Designing a minibinder for a Moraxellaceae Hpt domain

An arginine stands among leucines and a valine on this target's helices, offering both a positive charge and a long stem to pack against. Nearby lies a stretch rich in serines. The target is an Hpt domain-containing protein from Moraxellaceae, possibly just one domain of it, and the binder is a helical miniprotein of 83 residues.

Target sequence: MTFLDNHKTSVLDETTLTSLGGTSGLASPLVKRVITLYRQEAEKLVHGIENAFEVDDQEVLSRSAHTLKSSSASIGANALSHVAKHIEHLARQARIAEAKALSSVLSSEFTRLMDELNSLEQKLTLTRA

Starting binder: SKKEIKQILKYIARMVSYGGKDAELRYRAKKYFKYFLILADENGLLPEEWVEDMIRLYMFFDDGDDDDFGEALDALKKILKEI

Here is the predicted structure of the unmutated complex.
Amino acid sequence: MTFLDNHKTSVLDETTLTSLGGTSGLASPLVKRVITLYRQEAEKLVHGIENAFEVDDQEVLSRSAHTLKSSSASIGANALSHVAKHIEHLARQARIAEAKALSSVLSSEFTRLMDELNSLEQKLTLTRA
Amino acid sequence: SKKEIKQILKYIARMVSYGGKDAELRYRAKKYFKYFLILADENGLLPEEWVEDMIRLYMFFDDGDDDDFGEALDALKKILKEI
């Protein structure tokens, strides 16, 4: 069984974003802006983590993983948040090679999340049309 | 109201400022900040010039990790001066 077996929930827990939208739920302009900003930041952070693996930059790795963990949890992206938490933990212990072993899981979960966010926004666009 | 929102922000800033690395206080601060965002948005009190900063605070408001709250605290103080 893999790293995510006991924590495998949805790639995106929509109730987190629904709650943030208050009475408007997922249709809230606030939620749309959160998703937009998150995409931009998460992409930068994943690239930053991957670069930190290449140059063995423990400080950047730890900080980028920490930020990805926090921002992902804030939108309900629990699978990606969990991967980032483990990368951060290993980086703080200077176990860079072990953290780098999670690179393929990180990339995979990031792609799955972006697909889920695309699907969610398509759903919202169609229901408004 | 604007007064209620300002009071919530002051309470959050106090928890961040005095809480340091206390995980319970950080968790509580994040919960109140989420509530603040919902109320401010519903009352039309999220000025366009703040929205990105406030969303960044929500996303980066972490519940008990190390002390990268300095940027969040500075942003909160800036917002408090402007309301």

All structures and outcomes here come from computation, and no affinity is measured. Each trial makes one replacement in the running best, initially the starting binder, and is compared with it.

Trial 1. What is the verdict on E52M: tighter, looser or the same binding? Prediction: About the same. On the binder's third helix, E52 rests against target L37. Methionine also reaches target Y38 and E41, in a different pose, but the broader contact brings no evident gain. The running best keeps E52.

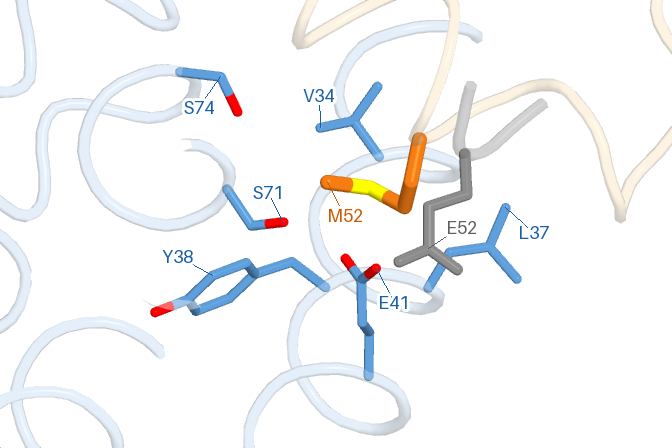
E52M near target L37, Y38 and E41, with the old binder laid onto the new pose, the old side chain gray, the new one orange and target residues blue. The close-ups each come from a single predicted structure, whose polar contacts are dashed; the text follows the consensus of the predictions, so the two can differ.

Trial 2. Does R56S make the binder less sticky toward the target? Prediction: No, about equally sticky. R56, on the third helix, lies against target L37 and E41 and forms a salt bridge with the latter. Short serine has no lasting contact, and binder F60 also loses target S71. The bridge appears dispensable, though R56 stays.

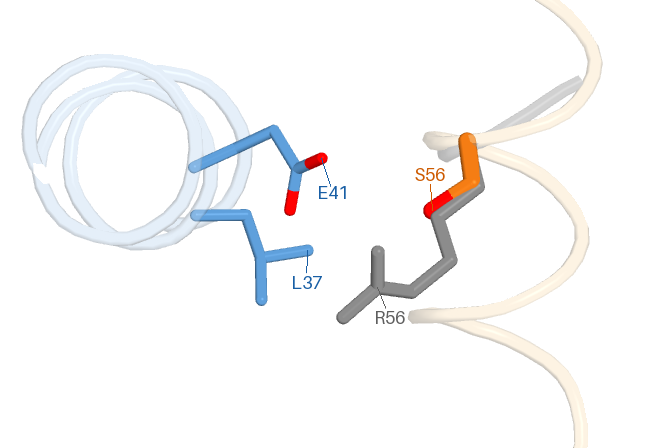
R56S with target L37 and E41.

Trial 3. Which word suits binding with D62G: stronger or weaker? Prediction: Stronger. In the loop after the third helix, D62 touches target H66 and S70 and hydrogen-bonds to S70. Glycine instead bonds through its backbone to target S74, and binder D63 settles against target A73. Binder K30 loses its bond to target S74, and binder F60 leaves target S71. Glycine's flexibility may let the loop fit more comfortably. D62G joins the running best.

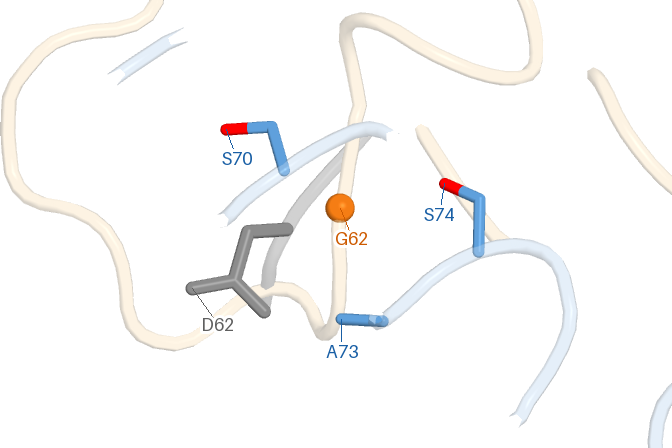
D62G near target S70, A73 and S74, with the old binder laid onto the new pose.

Trial 4. Is D41N worth pursuing for binding? Prediction: Not for binding, which is essentially unchanged. Aspartate and asparagine at this second-helix position both lean on target L30. They are similar in size, so the charge seems to matter little. The replacement is set aside.

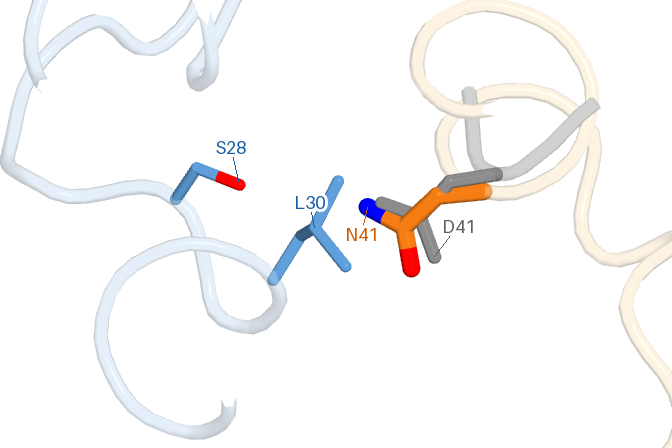
D41N with target S28 and L30.

Trial 5. How would you describe the impact of V51E on binding? Prediction: Negligible, most likely. V51, on the third helix, rests on target R33. Glutamate keeps that contact and adds a salt bridge, but binder E48 loses its own bridge to R33. Binder D65 gains target H66 and a bridge to K69 while nearing the like-charged target E88, and binder D63 leaves target A73. These exchanges may cancel out. V51 stays.

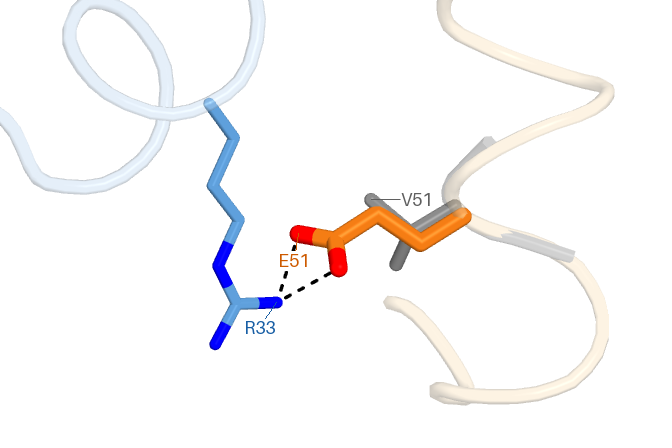
V51E with target R33.

Trial 6. Does R56K leave binding tighter, looser or the same? Prediction: Much the same. Lysine preserves the salt bridge to target E41, while its packing moves from E41 to target L37. One long positive side chain stands in for another, and the running best is unchanged.

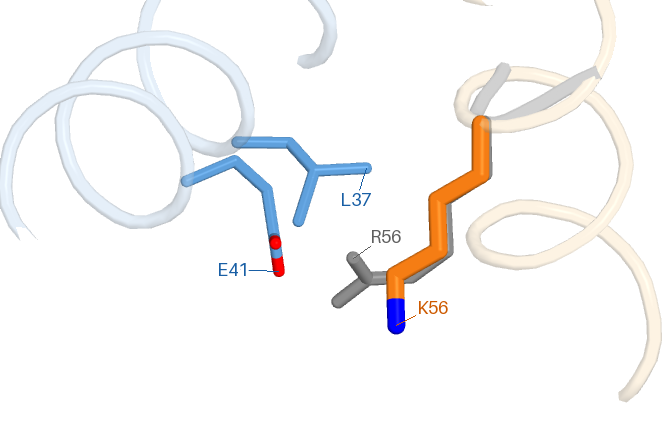
R56K with target L37 and E41.

Trial 7. With E52F, does the binder become less sticky? Prediction: Yes, far less sticky. Glutamate touches target L37, whereas phenylalanine finds no stable contact and the pose shifts. Binder K34 loses its packing on target S19, binder L37 leaves target L30, and binder Y58 loses its backbone hydrogen bond with target S74. Since flexible methionine is tolerated, the rigid, bulky ring is the likely difficulty. E52F is dropped.

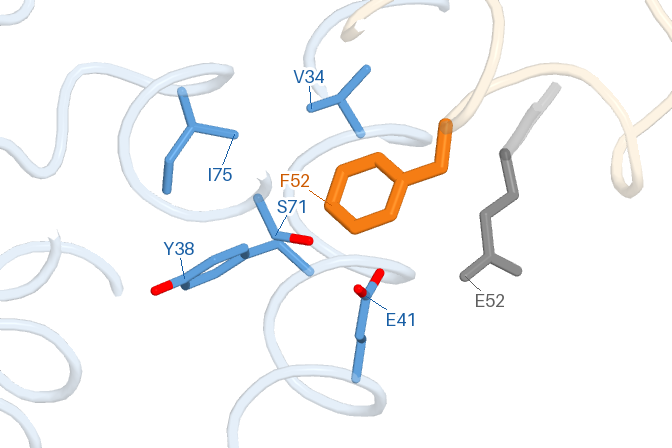
E52F near target V34, Y38, E41 and S71, with the old binder laid onto the new pose.

Trial 8. Is binding stronger or weaker with E52Q? Prediction: Neither; about equal. Glutamine has nearly the shape of glutamate and lies against target L37 as before, suggesting that this contact needs no charge. E52 remains.

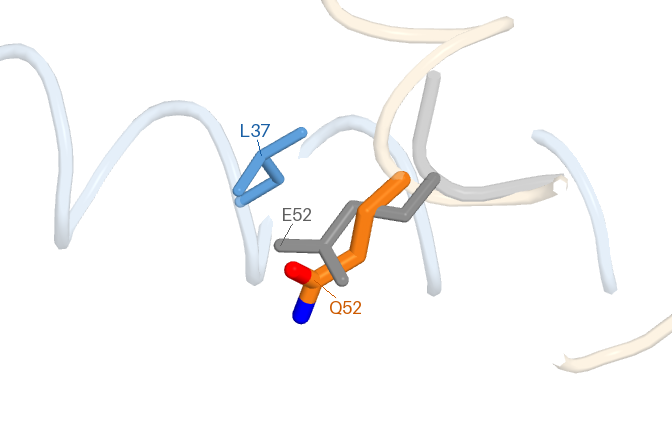
E52Q with target L37.

Trial 9. Is E42L a replacement to pursue? Prediction: No, it binds worse. From the second helix, E42 hydrogen-bonds to both the side chain and backbone of T23, in a target loop. Leucine cannot make those bonds and only grazes T23. Binder K30 regains its bond to target S74, but binder K34 and L37 lose their packing on target S19 and L30, and binder M59 loses its backbone bond to target S71. The glutamate probably anchors this edge of the interface, and it stays.

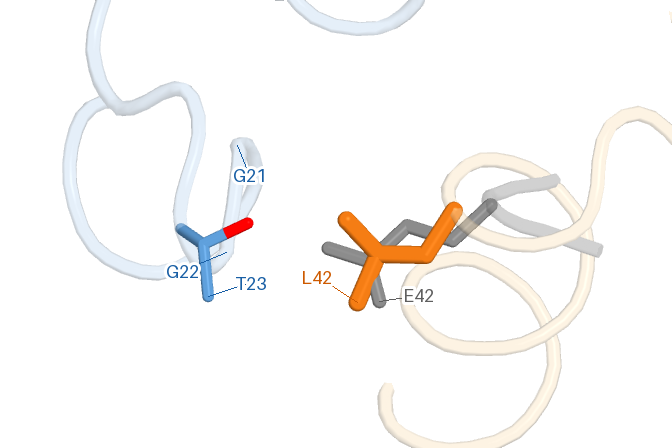
E42L with target G21, G22 and T23.

Trial 10. What impact does L37Y have on binding? Prediction: Strongly negative, most likely. The binder's L37, on its second helix, meets target L30 in a hydrophobic contact. With tyrosine, no reliable pose emerges, so there are no new contacts to interpret. The larger, partly polar side chain may not fit the space. Leucine is retained.

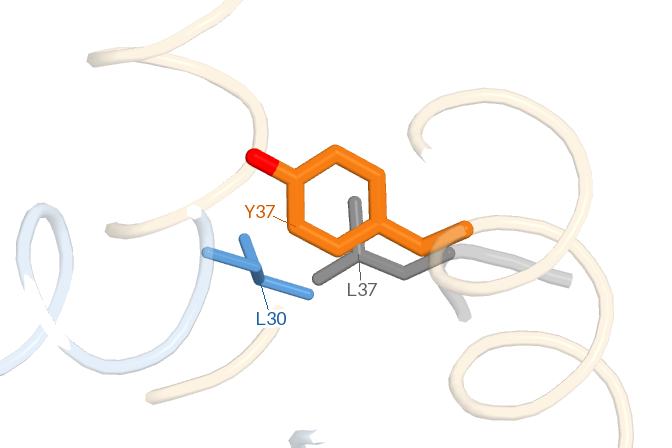
Binder L37Y with target L30.

Trial 11. What is the verdict on E52S: tighter, looser or the same? Prediction: About the same. Serine scarcely reaches target L37, on which glutamate rests, so that contact seems to contribute little. The running best stands.

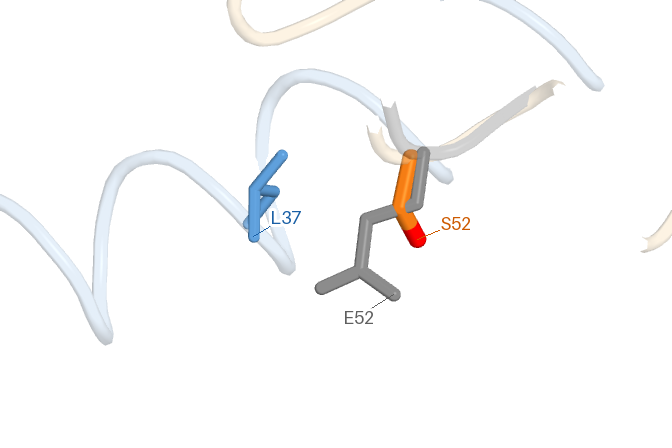
E52S with target L37.

Trial 12. Does K30Q make the binder less sticky? Prediction: No, it becomes stickier. At this second-helix position, neither the lysine of the running best nor glutamine holds a lasting contact with the target. Elsewhere, binder Y58, M59 and G62 lose backbone hydrogen bonds with target S74, while the M59 backbone gains one to target S70 and binder D66 gains one to target H66. The effect is presumably indirect, and the contacts do not explain why the exchange helps. K30Q is carried forward alongside D62G.

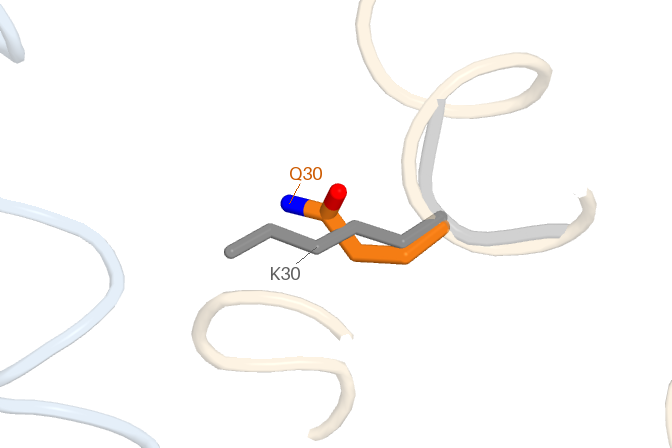
K30Q, with no target residue close enough to be drawn.

Trial 13. Which describes binding with E52D: stronger or weaker? Prediction: Neither; about equal. In the current running best, E52 only brushes target L37. Aspartate packs against it and forms a salt bridge with target R33. As with V51E, a new bridge to this arginine brings no clear benefit, and it is not kept.

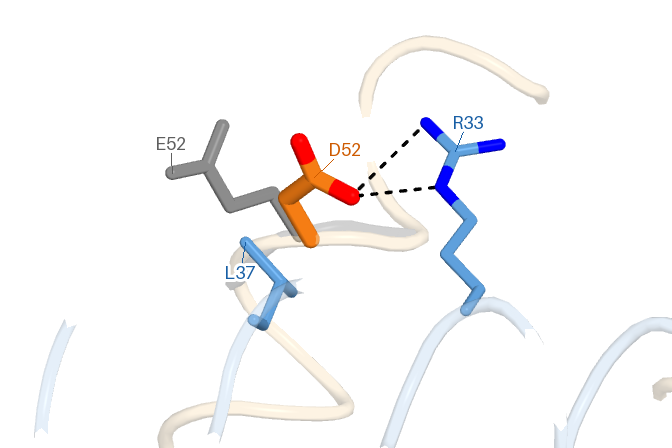
E52D with target R33 and L37.

Trial 14. Is M59H worth pursuing for binding? Prediction: No, it binds far worse. M59, on the third helix, nestles against target L37, Y38 and S71, with its backbone hydrogen-bonded to target S70 and S71. Histidine yields no trustworthy pose. A stiff, polar ring is probably a poor substitute for a flexible, greasy chain in this recess. M59 stays.

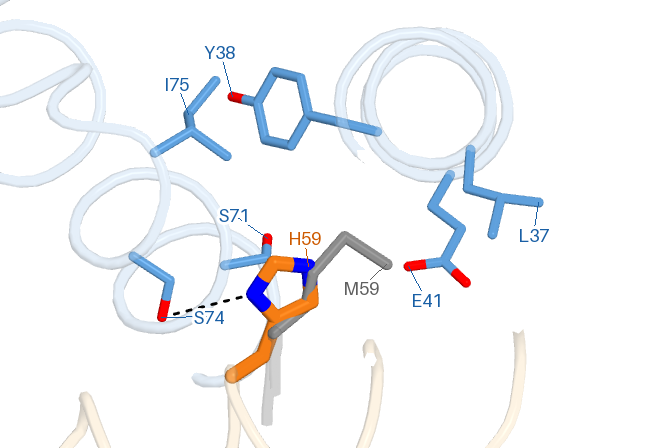
M59H with target L37, Y38, S71 and S74.

Trial 15. How would you describe the effect of R56M? Prediction: Negligible, most likely. Arginine touches target L37 and forms a salt bridge with target E41, while methionine simply lies against E41. As with serine, losing the charge has no evident cost. R56 remains.

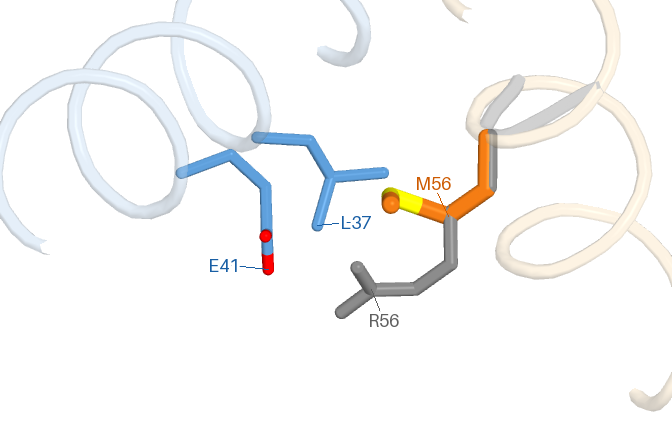
R56M with target L37 and E41.

Trial 16. Is binding tighter, looser or the same with F60Y? Prediction: Much the same. On the third helix, either ring rests on target T67, and the added hydroxyl finds no new partner on the target. The running best keeps F60.

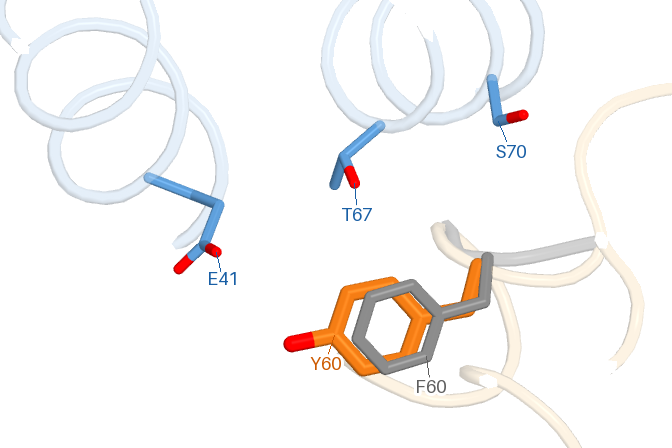
F60Y with target E41, T67 and S70.

Trial 17. With D41Y, does the binder become less sticky? Prediction: No, stickier. Aspartate touches only target L30, whereas tyrosine spreads across target P29, L30 and R33. Aromatic rings pack well against proline, leucine and the stem of arginine. Because asparagine makes no difference here, the added surface is a likelier cause than the lost charge. D41Y joins the running best.

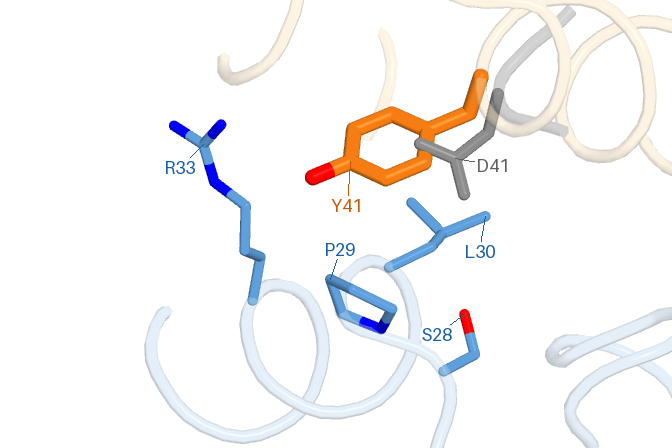
D41Y with target S28, P29, L30 and R33.

The best design overall carries K30Q, D41Y and D62G. It is predicted to bind far better than the starting binder, with a confidently modelled interface.

Final binder: SKKEIKQILKYIARMVSYGGKDAELRYRAQKYFKYFLILAYENGLLPEEWVEDMIRLYMFFGDGDDDDFGEALDALKKILKEI

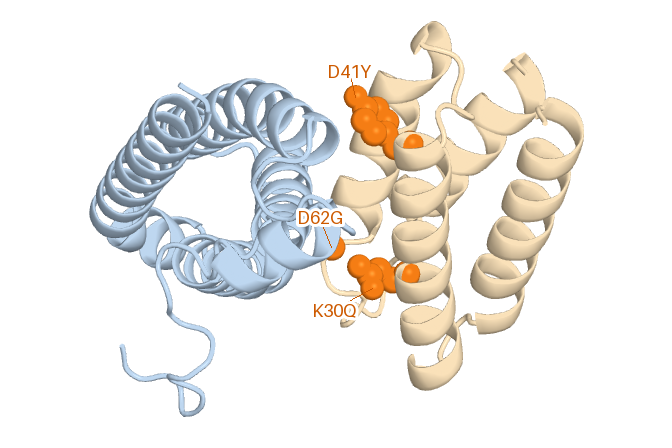
The whole final complex, with the target pale blue, the binder pale orange and the side chains that differ from the start as orange spheres.

What does this target want from a binder? The predictions favor hydrophobic cover for the target's L30, R33, V34, L37 and Y38. On the binder, that means leucine at 37, flexible methionine at 59 and tyrosine at 41, which extends the cover to target P29. Binder I55 lies in the middle of this patch, and I38 and Y58 cover target L20, although no trial tests them.

Around that core, the predictions favor a hydrogen-bonding glutamate at binder position 42, facing target T23, backbone bonds to the target's serines, glycine at binder position 62 and glutamine over lysine at 30. Binder position 56 accepts varied side chains, 60 takes phenylalanine or tyrosine, and 52 tolerates every non-aromatic residue tried. Extra salt bridges to target R33 bring no predicted gain. The replacements to avoid, by these predictions, are leucine at binder position 42 and, above all, tyrosine at 37, phenylalanine at 52 and histidine at 59.